Scientist: Methionine stands out at this site, recurring around a histidine on the target, a copper-binding protein from Burkholderiaceae.

The target sequence is: MKQIIIALVCLLSSYAIANPEWVNGEIVRIDPSRDRIVLKHEYIASIRMHAMTMPFGTSKDLNLDAYRPGDKVRFQIKVVDGTLDIAAIEKLK

The starting binder, a nanobody, is: QVQLQESGGGLVQPGGSLRLSCAASGFTVRDYLMYWVRQAPEKGLEWVSTIYPRTNTTYYKDSVKGRFTVSRDNAKNTLYLQMNSLKPEDAAQYYCATHIGSKDPTDYRGQGTQVTVSS

Folding the sequences together gives this model.
């Protein structure tokens, strides 16, 4: 199917690369001592993960001091060495 | 081929205990984040517990802390959920789950095992 039009395929490939997934969620708990954050999140299509509440790994360059439980956020994930980490996070509103 | 198979569910009275097992094949449970989720009738999936790879770092939903313990036996490639002091609100179909692969990660879970708590 994707080999129908070469120019269309190139445009679709560029579009897919340029549109990273953002997922809506709500912060339930922040655990800075273990570099983790608990999110109540919506469906994550890139990994076919159902909506639920679970912990994700964080890094020091995420400024978690700016966040509180109850904050509505959107975030991006990445899979690293068999774990789920937050690649980016920002507040909604 | 990745497979997860839950077992150990059953009918218990409030205050009782059950130990759920999650036998894994096709990957090594030591190396991956493993978690338990549950689903009661007409409700969405609810996260219960997570255990991180290579360590004993664990996380629990607040309502089960102190009553549930997640663990793994790396030699048997099996994940466990010890459930003590069971309450009617714990009744659900329980699933273990993980994600495999960095290029095309997929949420894997088994068929589940039923936990029923009669009051």
């Amino acid at each position: 199917m994707k080999q129908i039009i070469i120019a269309l395929v190139c445009l679709l490939s560029s579009y897919a690369i340029a549109n990273p997934e953002w997922v809506n969620g709500e912060i339930v708990r922040i655990d800075p001592s273990r570099d983790r954050i608990v999110l109540k999140h919506e469906y994550i299509a890139s990994i076919r993960m159902h909506a639920m509440t679970m912990p994700f790994g964080t890094s020091k360059d995420l400024n978690l001091d700016a966040y509180r439980p109850g904050d509505k956020v959107r975030f991006q994930i990445k899979v690293v060495d068999g774990t789920l980490d937050i690649a980016a996070i920002e507040k909604l509103k | 081929q990745v497979q997860l198979q839950e077992s150990g569910g059953g009918l218990v009275q409030p205050g009782g205990s059950l130990r759920l097992s999650c036998a894994a094949s096709g990957f090594t449970v030591r190396d991956y984040l493993m978690y338990w989720v549950r689903q009661a009738p007409e409700k969405g999936l609810e996260w219960v517990s997570t255990i991180y790879p290579r360590t004993n770092t664990t996380y629990y939903k607040d309502s089960v802390k102190g009553r549930f313990t997640v663990s793994r036996d790396n030699a048997k490639n099996t994940l466990y959920l010890q459930m003590n002091s069971l309450k009617p609100e714990d009744a659900a179909q329980y699933y273990c789950a993980t994600h495999i692969g960095s290029k095309d990660p997929t949420d894997y879970r088994g068929q589940g095992t039923q936990v029923t708590v009669s009051s």

Colleague: Those are the target's Met49, Met52 and Met54, with His50. Numbering runs sequentially along each chain, without an antibody scheme. All the structures and binding effects we discuss are computed, and none is measured.

Scientist: Does Thr50Asn, in the binder's CDR2, improve the fit to the target?

Colleague: No, predicted binding worsens. Thr50 rests against target Pro55, and the asparagine candidate cannot be placed reliably. A short, polar amide may be a poor partner for the proline ring. The starting design remains our baseline.

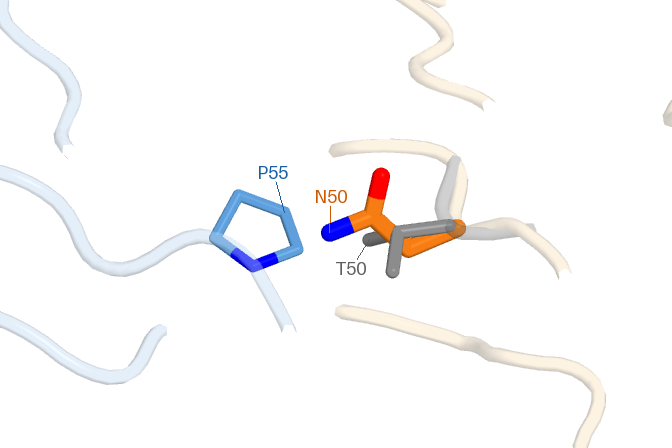
Thr50Asn is overlaid on the baseline pose near target Pro55, with the old side chain gray, the new one orange and the target's residues blue. In every panel, a dashed line is a polar contact in that particular model; some don't hold up in repeat predictions, and the text doesn't count them.

Scientist: Does binding rise after Thr106Tyr in CDR3?

Colleague: No, it is predicted to fall. Thr106 hydrogen-bonds to target Arg48, and a bulky ring may be unable to put its hydroxyl in the same place. That is only an inference, since this candidate's binding position is uncertain.

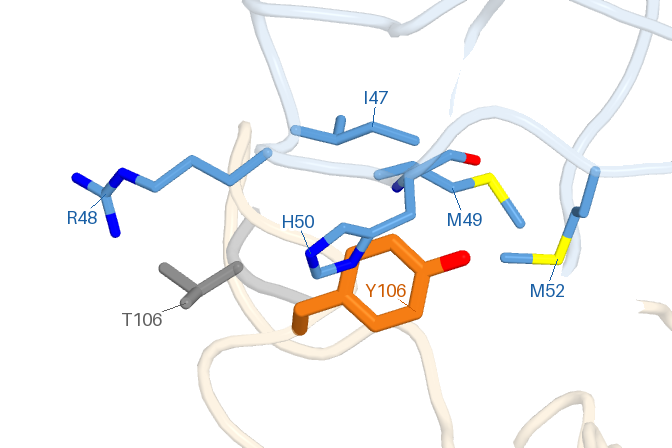
Thr106Tyr is overlaid on the baseline pose beside target Ile47, Arg48, Met49, His50 and Met52.

Scientist: After Tyr52Arg in CDR2, does binding go down?

Colleague: Yes, it goes down in the prediction. Tyr52 hydrogen-bonds to target Arg36 and lies against both Arg36 and Thr83. No dependable arrangement emerges for arginine, but it removes the ring and could bring positive charge near an already positive residue.

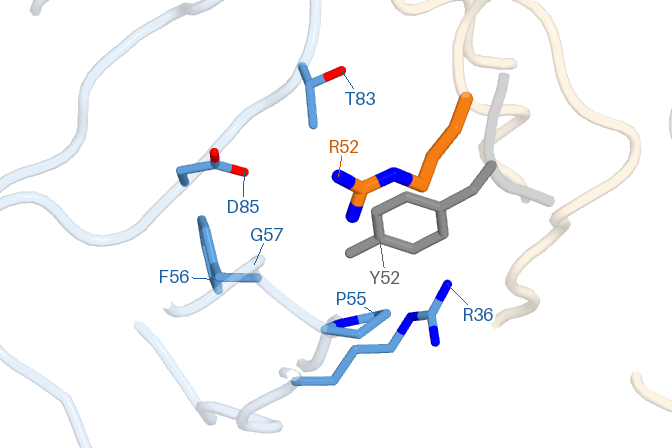
Tyr52Arg is shown with target residues including Arg36, Pro55, Thr83 and Asp85.

Scientist: Does the Thr50Met candidate hold the target more tightly?

Colleague: Seemingly not; its predicted grip loosens. Whether methionine keeps threonine's contact with target Pro55 is unclear, because the complex is poorly defined. Greater hydrophobicity alone does not appear to help here.

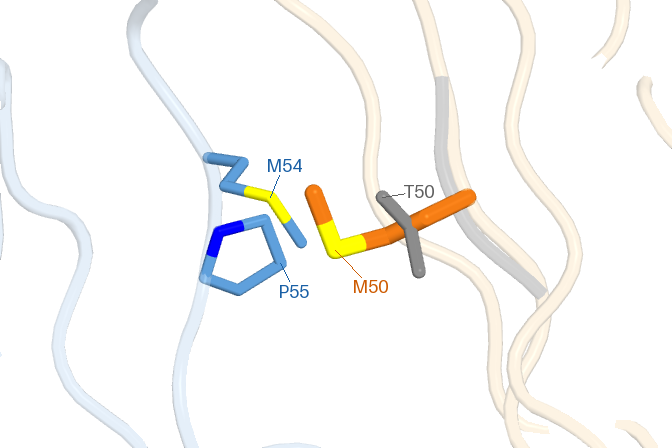
Thr50Met is overlaid on the baseline pose near target Met54 and Pro55.

Scientist: Does Arg54Tyr in CDR2 make the surfaces more complementary?

Colleague: No, computed binding is about the same. The binder's Arg54 only grazes target Asp81, and tyrosine finds no lasting partner, which suggests a peripheral position. Binder Tyr35 and Asp107 also lose contact with target Met52 and Met49, respectively, at no evident cost. The baseline keeps arginine.

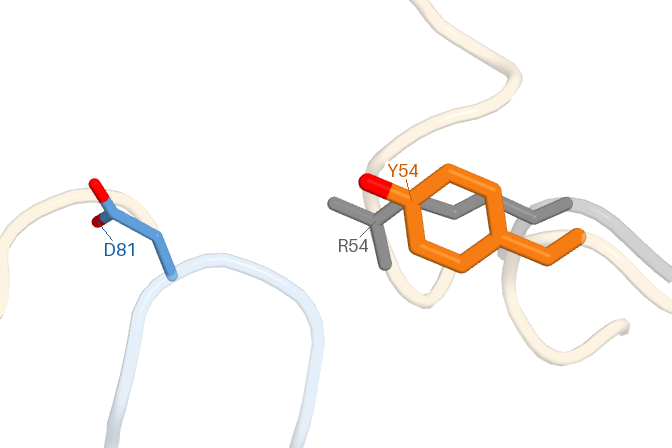
Arg54Tyr is shown beside target Asp81.

Scientist: Tell me whether binding rises with Tyr32Leu in CDR1.

Colleague: No, the prediction stays roughly flat. Either side chain sits against target Gly82, so that contact seems not to need a ring. Elsewhere, binder Val37 leaves target Met52, and hydrogen bonds from CDR3 to target Ile47 and Arg48 disappear. The contacts don't explain why this costs so little. Tyr32 stays.

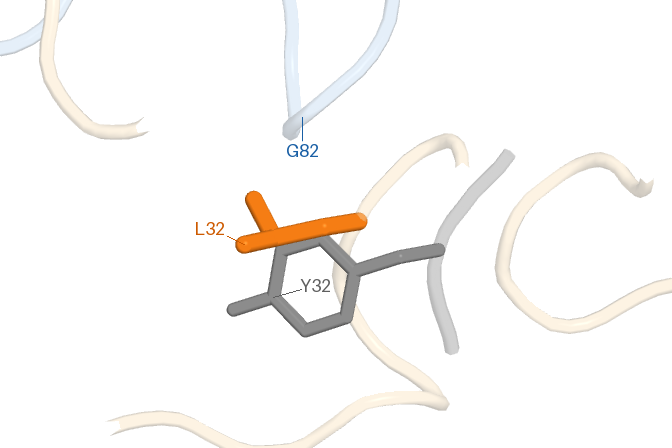
Tyr32Leu is shown beside target Gly82.

Scientist: Does binding drop after His99Val in CDR3?

Colleague: No, predicted binding goes up instead. Histidine touches target Ile47 and Leu84, whereas valine touches target Val79 and Leu84. These are all aliphatic residues, so a compact, nonpolar side chain probably suits them better than a polar ring that must shed water to be buried. This candidate becomes the baseline.

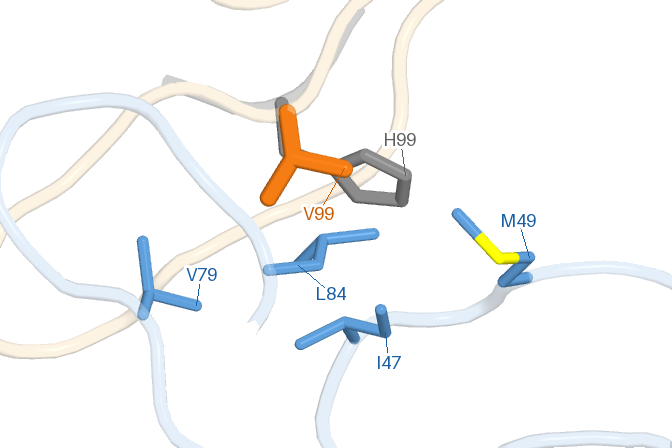
His99Val is shown among target Ile47, Met49, Val79 and Leu84.

Scientist: Does adding Asp107Phe, also in CDR3, give a tighter hold?

Colleague: Seemingly yes, as modelled. Both residues make a backbone hydrogen bond with target Ile47 and touch Met49, but phenylalanine also reaches target His50 and Met52. An aromatic face plausibly suits their polarizable sulfur atoms and histidine ring better than a carboxylate does.

The binder's framework also engages further: Leu45 meets target Met52, and Trp47 gains a backbone hydrogen bond with target Thr53. Meanwhile, binder Tyr32 and Leu33 let go of target Gly82, and binder Tyr35 leaves target Met49. Phe107 joins Val99 in the baseline.

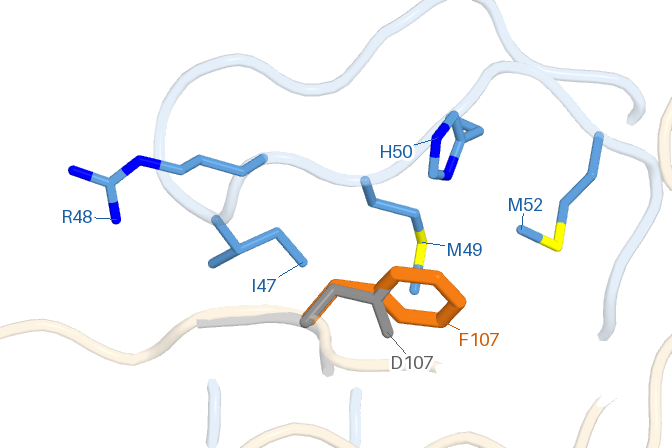
Asp107Phe is shown with target Ile47, Arg48, Met49, His50 and Met52.

Scientist: Does Val99Gly improve the fit?

Colleague: No, predicted binding is far worse. In this baseline, Val99 leans on target Leu84. The glycine candidate has no trustworthy placement, but removing the side chain could leave the hydrophobic patch uncovered and make CDR3 floppier.

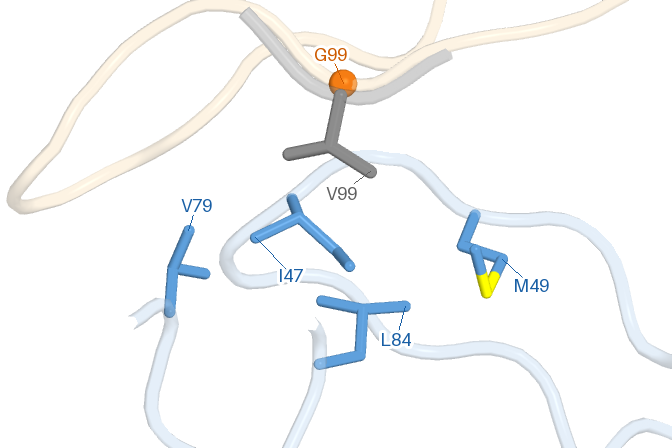
Val99Gly is overlaid on the baseline pose among target Ile47, Met49, Val79 and Leu84.

Scientist: Does binding increase with Thr50Gln?

Colleague: No, it is expected to stay about level. Thr50 now only brushes target Pro55, while glutamine settles against it, but binder Trp47 loses its backbone bond to target Thr53. Those changes may offset each other. Asparagine and methionine are judged against a different baseline, so no simple size or polarity rule follows. Threonine stays.

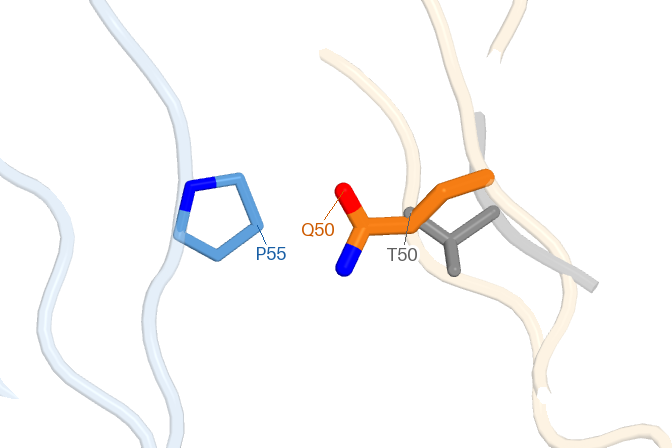
Thr50Gln is shown beside target Pro55.

Scientist: After Pro105Phe in CDR3, does binding go down?

Colleague: Yes, computed binding declines. Both residues contact target Val79, so the differences lie elsewhere. The binder gains contacts with target Gly82, Thr83 and Ile47, but its Trp47 loses the backbone bond to target Thr53, and its Asp104 loses a salt bridge to target Arg48. Proline's rigidity may help set the loop's shape, and the baseline retains it.

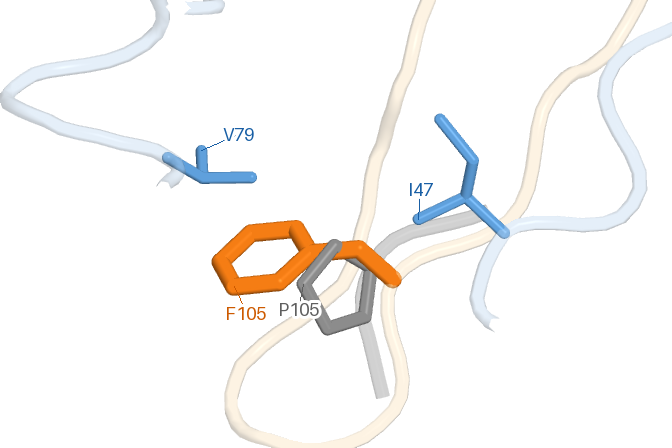
Pro105Phe is shown with target Ile47 and Val79.

Scientist: Does the Tyr52Trp candidate grip more tightly?

Colleague: Seemingly yes, by the prediction. Tryptophan stays against target Arg36, although it gives up tyrosine's hydrogen bond to that residue and the contact with target Thr83. Binder Pro105 also gains contact with target Ile47. The broader indole ring may offer arginine a better cation–π partner. Trp52 is carried into the baseline.

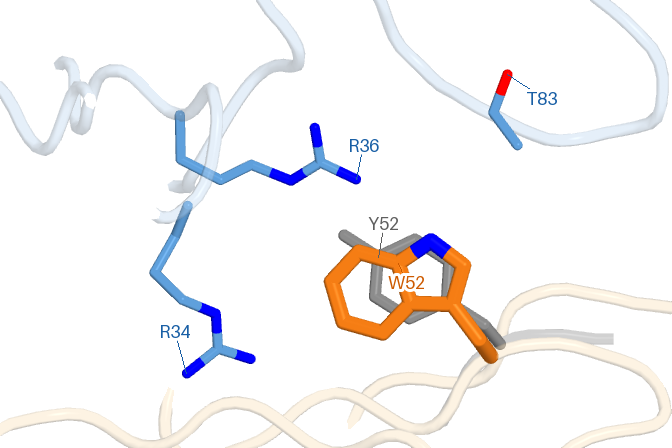
Tyr52Trp is shown with target Arg34, Arg36 and Thr83.

Scientist: Does Tyr59Arg in CDR2 improve complementarity?

Colleague: No, modelled binding worsens sharply. Tyr59 hydrogen-bonds to target Arg29 and Asp31 while nestling against target Arg34, Arg36 and Pro55. Arginine replaces all that with a positive charge near Arg36, where repulsion is likely. Binder Thr58 also loses its backbone hydrogen bond to target Arg34, and binder Asp104 loses its salt bridge.

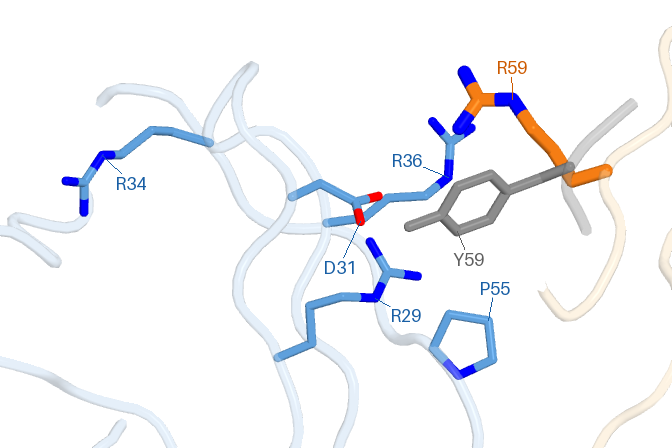
Tyr59Arg is shown among target Arg29, Asp31, Arg34, Arg36 and Pro55.

Scientist: And does binding rise with Tyr59Phe?

Colleague: No, it is predicted to fall a long way. Phenylalanine touches all of tyrosine's partners, plus target Val38, but cannot hydrogen-bond to target Arg29 and Asp31. Binder Leu45 also loses a backbone bond with target Thr53. Since only the hydroxyl is removed, its hydrogen bonds appear to supply something that packing cannot replace.

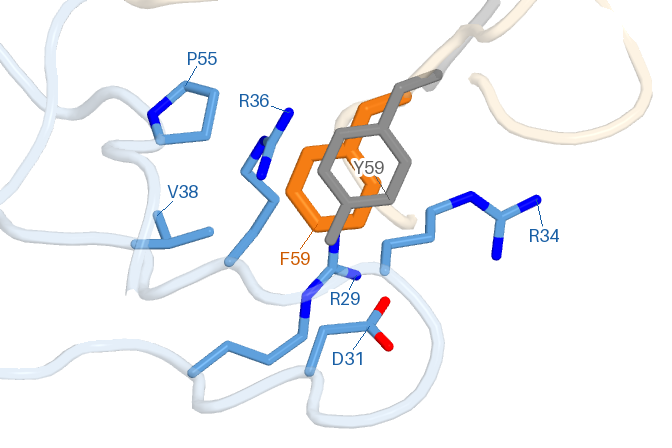
Tyr59Phe is shown among target Arg29, Asp31, Arg34, Arg36, Val38 and Pro55.

Scientist: Does binding decrease after Asp104Ser in CDR3?

Colleague: No, it stays about level in the prediction. Aspartate forms a salt bridge with target Arg48, whereas serine makes no consistent contact. Binder Thr106 also loses its hydrogen bond to Arg48, and binder Pro105 leaves target Ile47. Water may compensate for the lost polar pairings. With no gain, the baseline keeps Asp104.

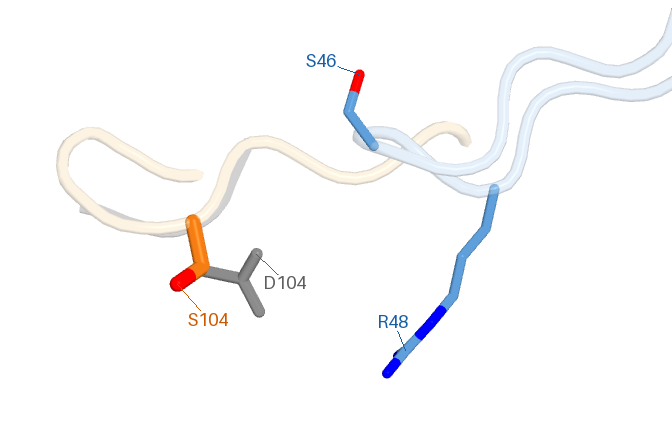
Asp104Ser is shown near target Ser46 and Arg48.

Scientist: Does the Pro105Met candidate hold on more firmly?

Colleague: Seemingly not; its modelled grip loosens greatly. Proline touches target Ile47 and Val79, and methionine keeps only Val79. The binder gains contacts at target Gly82 and Thr83, but its Leu45 leaves target Met52, and its Leu45 and Trp47 both lose their backbone bonds to target Thr53. As with phenylalanine, replacing proline may change how the whole nanobody sits.

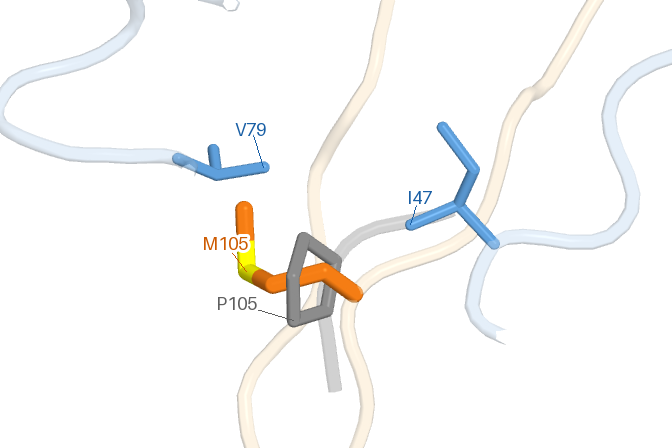
Pro105Met is shown with target Ile47 and Val79.

Scientist: Does Trp52Glu make a better match to the target?

Colleague: No, predicted binding is much worse. Glutamate trades the ring's contact with target Arg36 for a salt bridge, while binder Tyr59 loses its hydrogen bond to target Asp31 and its contact with target Pro55. Neither charge fares well at position 52, which suggests that an aromatic surface matters more.

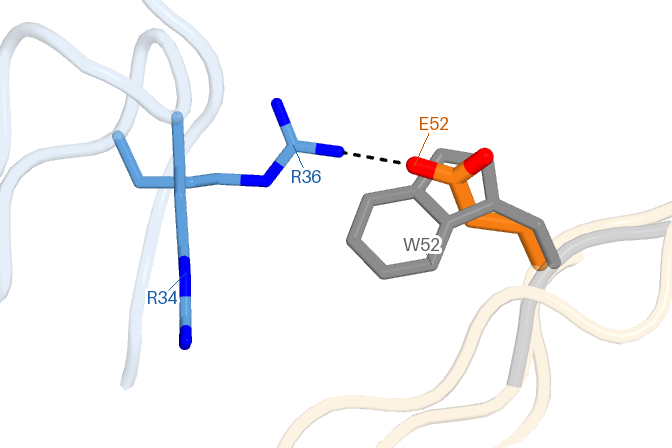
Trp52Glu is shown beside target Arg34 and Arg36.

Scientist: Tell me whether binding rises after Tyr59Leu.

Colleague: No, computed binding falls steeply. Leucine still touches target Arg36 and Pro55, but lacks tyrosine's contact with target Arg34 and its hydrogen bonds to Arg29 and Asp31. Binder Leu45 loses its backbone bond to target Thr53, and new contacts with target Gly82, Thr83 and Ile47 do not compensate. The missing tyrosine hydrogen bonds, common to every replacement here, are a likely cause.

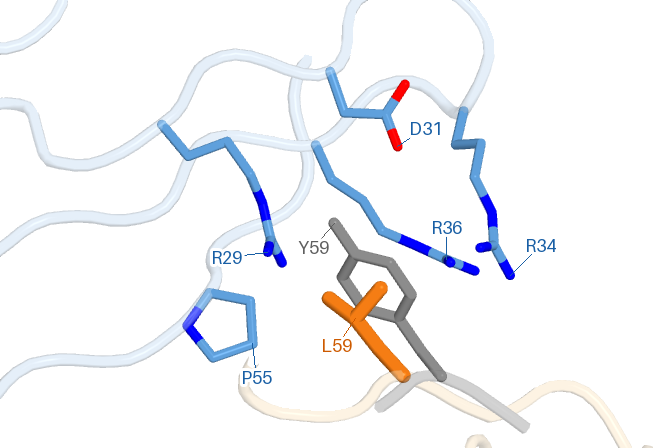
Tyr59Leu is shown among target Arg29, Asp31, Arg34, Arg36 and Pro55.

Scientist: Which candidate comes out best overall?

Colleague: The one combining His99Val, Asp107Phe and Tyr52Trp. It is predicted to bind far better than the starting design, and its interface is modelled with confidence.

Its sequence is: QVQLQESGGGLVQPGGSLRLSCAASGFTVRDYLMYWVRQAPEKGLEWVSTIWPRTNTTYYKDSVKGRFTVSRDNAKNTLYLQMNSLKPEDAAQYYCATVIGSKDPTFYRGQGTQVTVSS

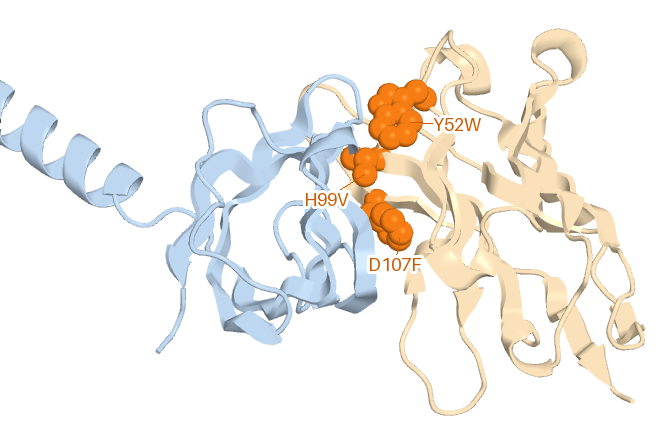
The whole final complex is shown with the target pale blue, the binder pale orange and the substituted side chains Trp52, Val99 and Phe107 as orange spheres.

Scientist: What does this target want from a binder, then?

Colleague: In CDR2, the predictions favor aromatic residues facing the target's arginines. That means tryptophan at 52 against target Arg36, and tyrosine at 59, whose hydroxyl can reach target Arg29 and Asp31.

In CDR3, they favor a compact hydrophobic residue at 99 against target Leu84, proline at 105 beside target Ile47 and Val79, and phenylalanine at 107 against target Met49, His50 and Met52. The binder's framework Leu45 and Trp47 support this arrangement through backbone bonds to target Thr53.

Binder positions 32, 54 and 104 tolerate the substitutions considered, and none of the alternatives beats threonine at 50. The predictions argue against charge at 52, losing the hydroxyl at 59, glycine at 99, and bulky replacements at 105 or 106.